User: The target is the KANL3/Tex30 alpha/beta hydrolase-like domain-containing protein.

Target sequence: MTTRTRTESVDTPAGEARITWHPVPARTAARLVLAVSHGAGGGIEARDLQALAAVLPAQGVTVALVEQPWRVAGKKVAAAPKVLDEGWRGLWPALAKPGPPVVAGGRSAGARVACRTAAELGAAGVLALAFPLHPPGRPEKSRAGELTGAGRPTLVVQGGRDPFGRPGEFPVPAAQEPYELVEVPYADHGFAVPKKADLTQDEALGVITGAVAAWLAGLPV

Starting minibinder: MKKKILENVQKGSGTSEEDSKRFVKYLKENLGDLVKEFDESDDDMAVAEILVSQLSKFLEWNN

Predicted starting complex, target first:
Amino acid sequence: MTTRTRTESVDTPAGEARITWHPVPARTAARLVLAVSHGAGGGIEARDLQALAAVLPAQGVTVALVEQPWRVAGKKVAAAPKVLDEGWRGLWPALAKPGPPVVAGGRSAGARVACRTAAELGAAGVLALAFPLHPPGRPEKSRAGELTGAGRPTLVVQGGRDPFGRPGEFPVPAAQEPYELVEVPYADHGFAVPKKADLTQDEALGVITGAVAAWLAGLPV
Amino acid sequence: MKKKILENVQKGSGTSEEDSKRFVKYLKENLGDLVKEFDESDDDMAVAEILVSQLSKFLEWNN
Repeated sequence: MTTRTRTESVDTPAGEARITWHPVPARTAARLVLAVSHGAGGGIEARDLQALAAVLPAQGVTVALVEQPWRVAGKKVAAAPKVLDEGWRGLWPALAKPGPPVVAGGRSAGARVACRTAAELGAAGVLALAFPLHPPGRPEKSRAGELTGAGRPTLVVQGGRDPFGRPGEFPVPAAQEPYELVEVPYADHGFAVPKKADLTQDEALGVITGAVAAWLAGLPV
Repeated sequence: MKKKILENVQKGSGTSEEDSKRFVKYLKENLGDLVKEFDESDDDMAVAEILVSQLSKFLEWNN
């Protein structure tokens, strides 16, 4: 059994996608796969995705970092949401093949993909990093329905200064469809924190990994 | 350039008028290929996400 990261290409109806696997250590059994994809303007190098991949495998969680076909093809702007969903659906058999339950997740555009598809794919839960509740400057154009309608246990991790939606803008969770929200103070949409903040960049990443780890440990699987 | 999306990004991010003007100049001078791809995109949210990221980097370097 390898404990090294490995990369796998997956053909999907939307084109070739890529999975970078961060396996659990040797002599441990994975209890979950956390599959997370990037946003609309970057790849899996995003600091939140990298922090999760560095921390969670030691806790029995295999982390799969997913690159959408548009990113693999070298495009700089994401494909339309329908195409992102097609790519993600096409990746799902590969994500499920190892056997443990799969938590669907992503950052920004990727979080929306996870929310829209989780129920149909049978995801064990949804991790939404920097969920884009609305376009900046247009709070009336809410996508809250994608979040509240995900149909699976859901965690949102949101920067306190995120222009796509600050934590206080998110709807109060319904009793029958609860989601949890954790704020990363001072953080923007990329979870960058100002140099003068009372929270360092490493501490902000620790809030993310700590919240996700605790949530995954409590997830009924 | 998708001017309305850029204006909304700057407004939603709380960017000063001076920094907004400097950011527009920066985009035109340094990221022309990216701006060209914006004009070809049908996804306003994807454009907004990229602009938010670029604005964050720009302000970090210049403030």

Reply: All structures and changes in binding described here are computational predictions that no measurement has confirmed.

User: What do the binder mutations A46→K and E49→W do?

Reply: The pair is predicted to be strongly deleterious. On binder helix 4, A46 only grazes the target, while E49 hydrogen-bonds to target S108 and the A40 backbone. The variant cannot be placed reliably, but tryptophan probably suits this polar site poorly.

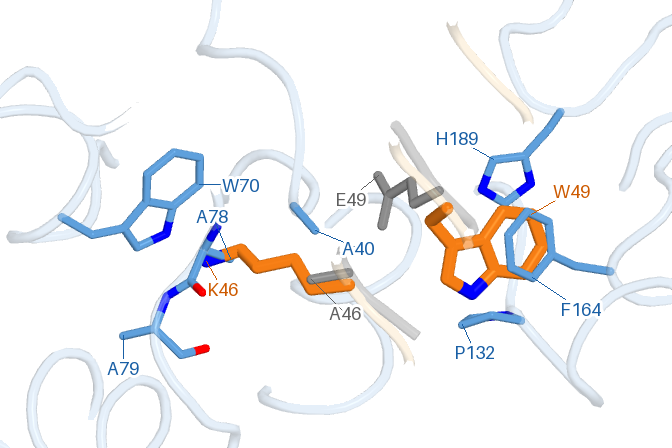
E49→W and A46→K are overlaid on the parent's pose near target A40, A78 and F164, with old side chains gray, new ones orange and target residues blue. Only one of the repeated predictions is pictured each time, with dashes for its possible hydrogen bonds; the text goes by what most predictions agree on, which may be fewer bonds.

User: What about N8→W with I50→Y?

Reply: This design is also predicted to be strongly deleterious. In the parent, N8 on helix 1 rests against target R138, and I50 on helix 4 against target G41 and V77. No dependable binding mode emerges, perhaps because one or both aromatic rings lack room.

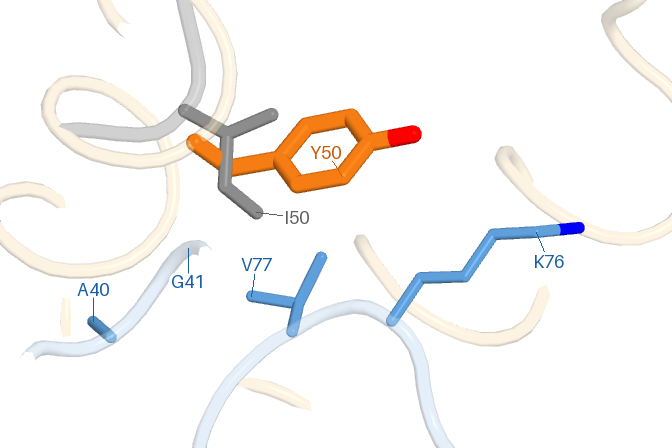
I50→Y is shown with target A40, G41, K76 and V77.

User: How do D33→S and V52→F fare?

Reply: They are predicted to be beneficial, and this design becomes the parent. On helix 4, V52 touches target P163 and F164, whereas F52 lies against F164, D188 and H189. Binder N8 gains contacts with target P136 and G137, although binder I50 loses G41 and S56 loses its hydrogen bond to D188. S33 on helix 3 makes no stable contact here, so aromatic packing is the likelier cause, but neither mutation is tested alone.

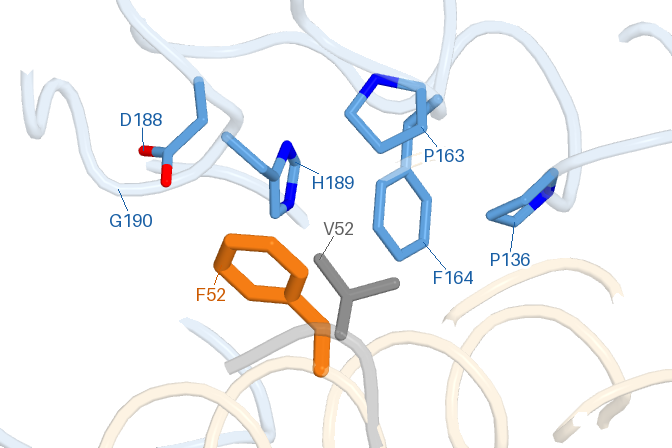
V52→F is shown with target P163, F164, D188 and H189.

User: And D44→E with A48→N?

Reply: The predicted effect is strongly deleterious. On the parent's helix 4, D44 forms a salt bridge with target K141, and A48 sits against target F164. The variant has no trustworthy placement. Since glutamate keeps the charge, the larger, polar asparagine beside a phenyl ring is the more plausible problem.

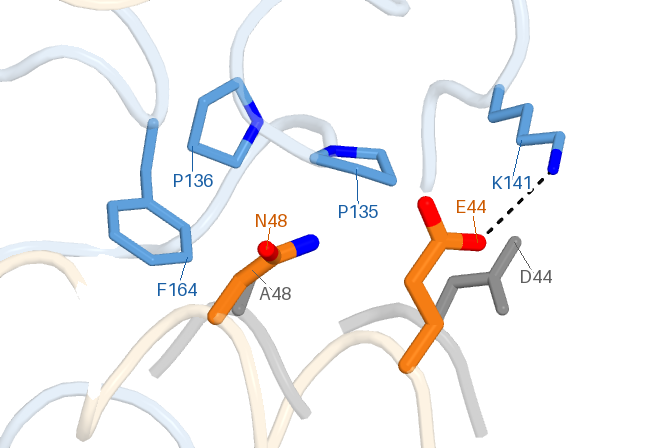
A48→N and D44→E appear with target P135, P136, K141 and F164.

User: What happens with M45→W and A48→M?

Reply: Together they are predicted to be strongly deleterious. M45 on binder helix 4 nestles among target P132, H134, P135, R143 and F164, sharing F164 with binder A48. The new contacts are uncertain, but enlarging both neighbours may overfill a patch that accommodates one flexible methionine.

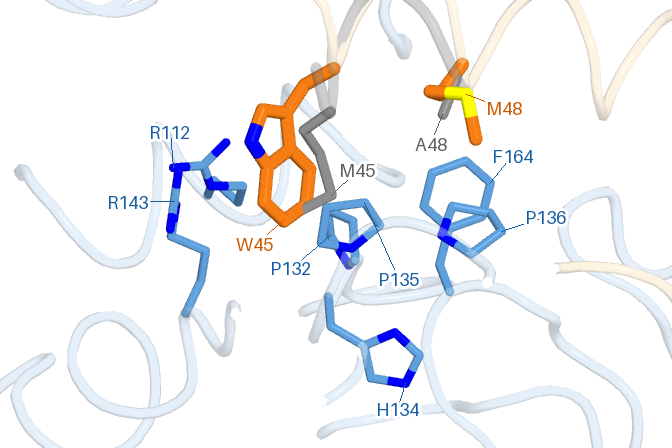
M45→W and A48→M appear with target P132, H134, P135, R143 and F164.

User: What do E37→A and F38→M give?

Reply: These are predicted to be strongly beneficial, and both carry forward into the new parent. On binder helix 3, E37 leans on target V77 and F38 has no stable contact; afterwards A37 and M38 each just brush V77. Binder I50 also loses a contact with target A40. These small shifts do not explain so large a gain.

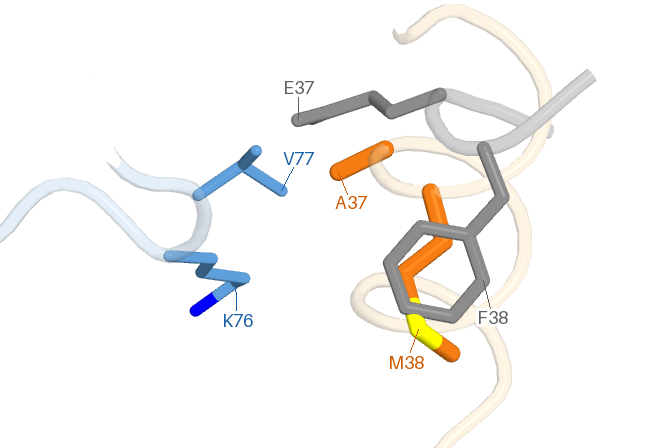
E37→A and F38→M are shown beside target K76 and V77.

User: How about I5→V with W61→E?

Reply: The combination is predicted to be beneficial and becomes the parent. Neither position, on binder helices 1 and 4 respectively, holds a steady target contact before or after. Binder M45 picks up a contact with target R143, so the effect may be indirect.

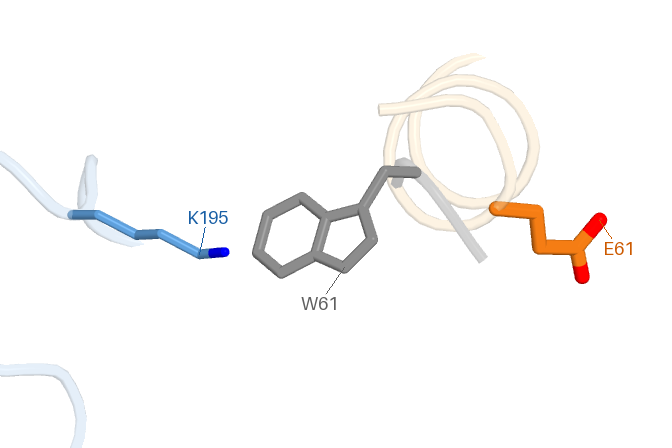
W61→E is shown with target K195.

User: What follows from N8→F and L34→V?

Reply: A strongly deleterious change is predicted. Binder N8 hydrogen-bonds to the target P136 backbone and fits against P136 and G137. Phenylalanine's side chain cannot make that bond and only skims P136. Position 34 on helix 3 keeps touching target K76. Salt bridges gained from binder E7 to target R138 and binder D44 to target K141 apparently do not compensate.

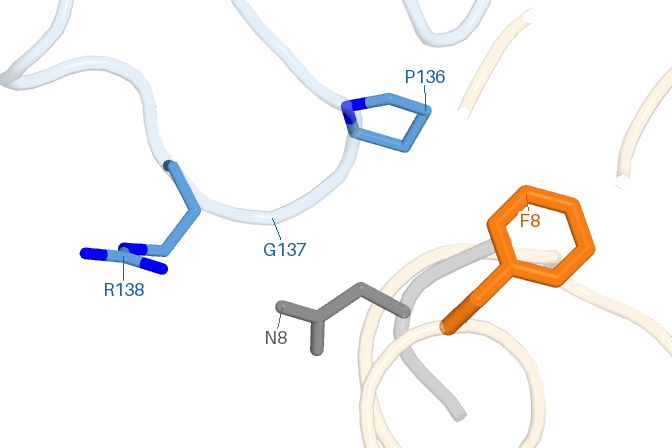
N8→F is shown beside target P136, G137 and R138.

User: And D43→W with S53→Y?

Reply: This pair is predicted to be strongly deleterious. D43, in a binder loop, scarcely reaches target P81, while S53 on helix 4 sits against target G41 and hydrogen-bonds to its backbone. The variant finds no reliable position, possibly because tyrosine is too long for so close an approach.

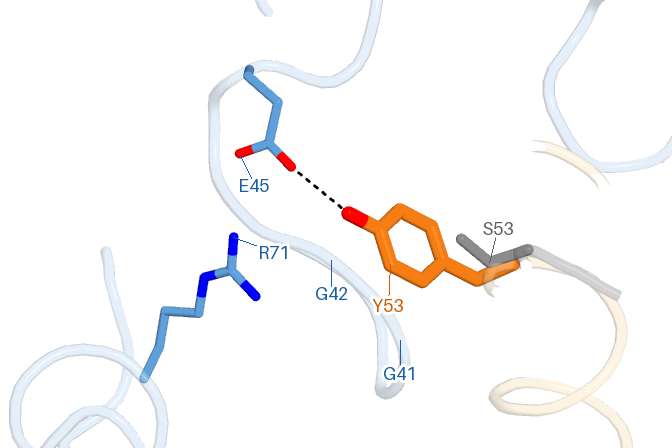
S53→Y appears with target G41, G42, E45 and R71.

User: What about E49→K and F52→D?

Reply: The prediction is strongly deleterious. In this parent, E49 hydrogen-bonds to target S108 and the backbones of A40 and A109, an arrangement that suits a carboxylate accepting hydrogen bonds. The new complex is uncertain, but lysine cannot fill that role, and aspartate removes the ring lying against target F164, D188 and H189.

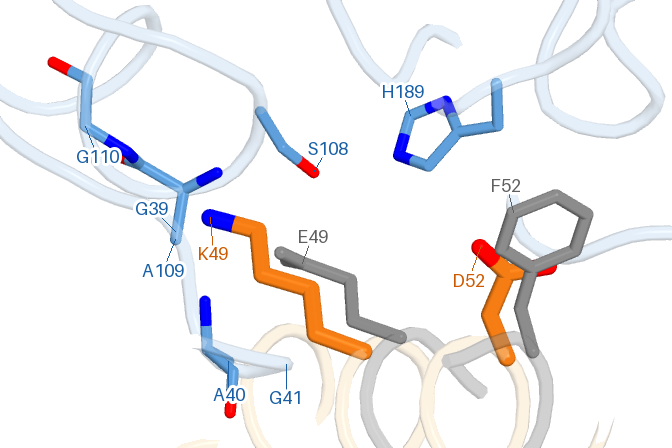
E49→K and F52→D are overlaid on the parent's pose near target A40, S108, A109 and H189.

User: How does the design with S41→R and A48→Y compare?

Reply: It is predicted to be strongly deleterious. Binder loop residue S41 merely grazes target V77, whereas R41 hydrogen-bonds to the target A78 and A79 backbones. Y48 keeps alanine's contact with target F164 and adds P135 and P136. However, binder N8, S33 and E49 lose their packing against target G137, K76 and A109, respectively. The added bulk may shift the binder out of a better fit.

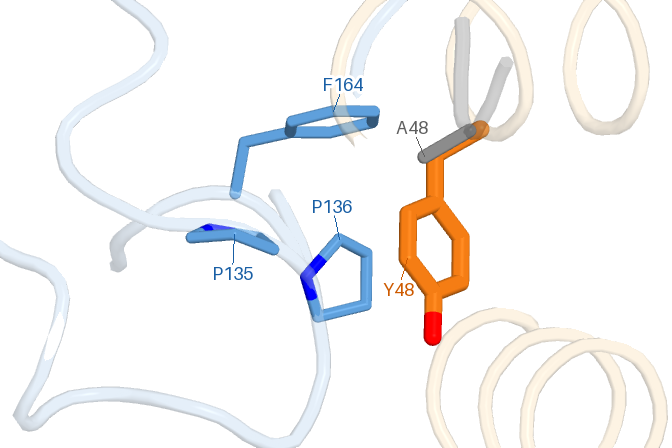
A48→Y is shown with target P135, P136 and F164.

User: What do M45→N and E49→H do?

Reply: They are predicted to be strongly deleterious. No convincing complex results, so the reasons are inferred from the parent. Asparagine is probably too short and polar to replace methionine among target P132, P135 and F164, and histidine is unlikely to reproduce glutamate's hydrogen bonds.

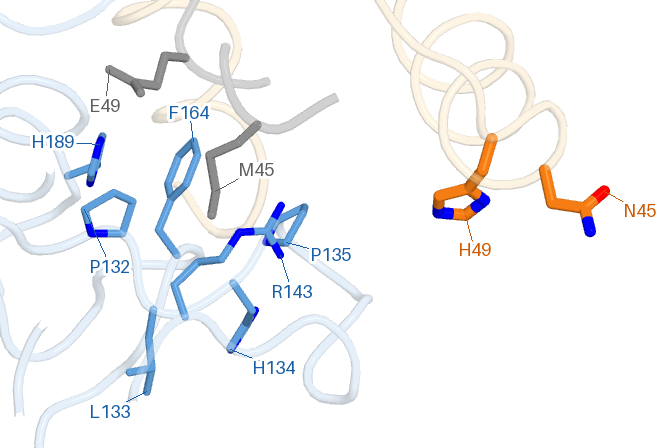
E49→H and M45→N are overlaid on the parent's pose near target P132, H134, P135, F164 and H189.

User: And E49→K paired with D43→N?

Reply: Again the predicted effect is strongly deleterious. The variant cannot be placed with confidence, even with binder F52 intact. D43→N is a mild change at a position that hardly meets target P81, which points to the loss of E49's hydrogen bonds as the main cause.

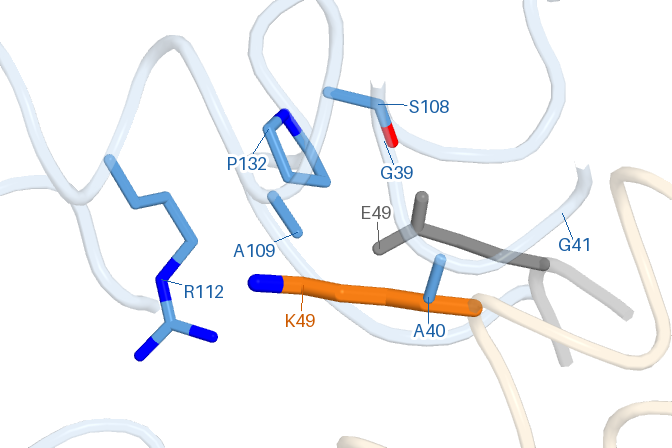
E49→K is overlaid on the parent's pose near target A40, S108, A109 and R112.

User: What happens with V9→M and M38→V?

Reply: This design is predicted to be strongly deleterious. Before and after, position 9 on helix 1 only brushes target P136, and position 38 only brushes target V77. Elsewhere, binder N8 loses its hydrogen bond to P136 and binder S33 loses target K76, suggesting that the mutations alter how the helices sit.

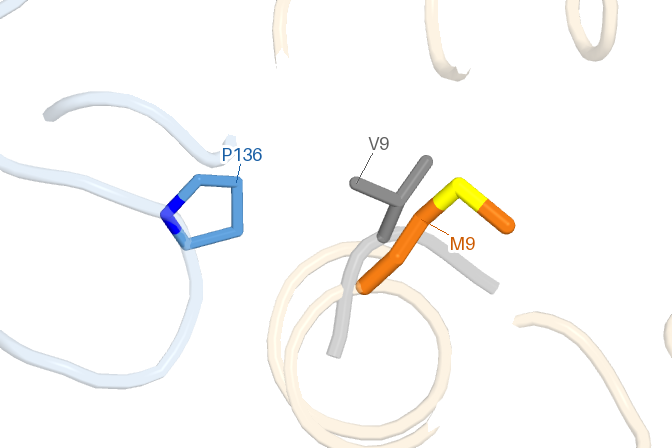
V9→M is shown beside target P136.

User: How do L34→V and E49→I fare?

Reply: The two are predicted to be strongly deleterious. V34 touches target K76 as leucine does. I49 fits against target A40, P132 and F164 but makes none of glutamate's hydrogen bonds, so nonpolar contact seems a poor substitute. L34→V could also contribute, since both designs containing it fare badly.

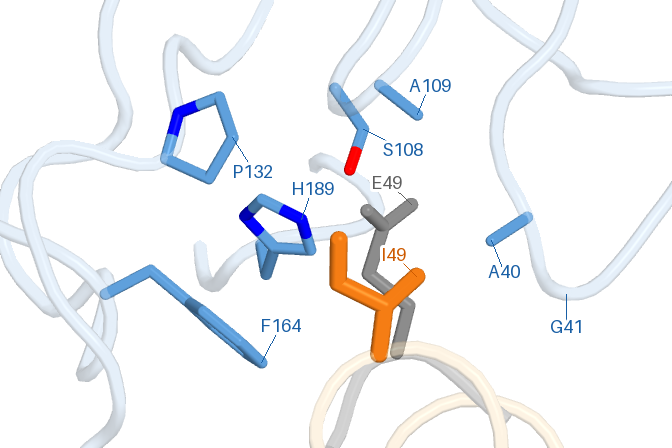
E49→I appears with target A40, S108, A109, P132 and F164.

User: Which design is best overall?

Reply: The best carries I5→V, D33→S, E37→A, F38→M, V52→F and W61→E. Together these are predicted to be strongly beneficial relative to the start, with a confidently modelled interface.

Final sequence: MKKKVLENVQKGSGTSEEDSKRFVKYLKENLGSLVKAMDESDDDMAVAEILFSQLSKFLEENN

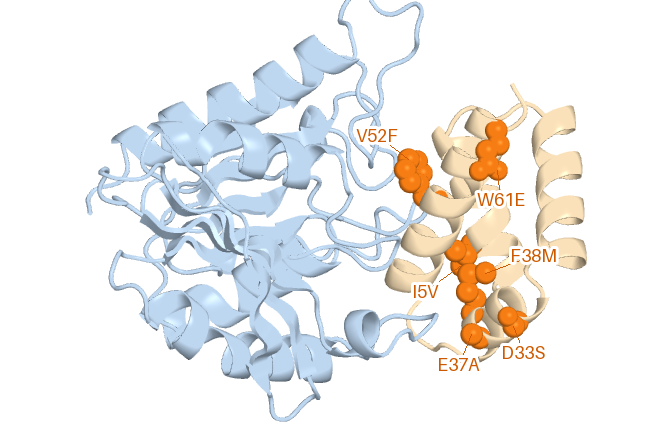
The whole final complex shows the target in pale blue and the binder in pale orange, with side chains that differ from the start as orange spheres.

User: What does this target want from a binder?

Reply: The predictions favor an interface carried by binder helix 4. It has glutamate at 49 to hydrogen-bond with target S108, A40 and A109, flexible methionine at 45 among target P132, H134, P135, R143 and F164, and an aromatic ring at 52 against target F164, D188 and H189. Small A48 and S53 fit closely against target F164 and G41, while I50 meets target V77. At the edges, binder N8 supplies an amide for the target P136 backbone, and binder S33 and L34 rest on target K76. The pairs A37 with M38 and V5 with E61 are favored despite little direct contact.

Because the mutations come in pairs, single-residue preferences remain inferences. With that limit, the predictions argue against replacing E49, putting short polar residues at 45 or 52, and adding bulk at 8, 45, 48, 50 or 53, even when it creates new contacts.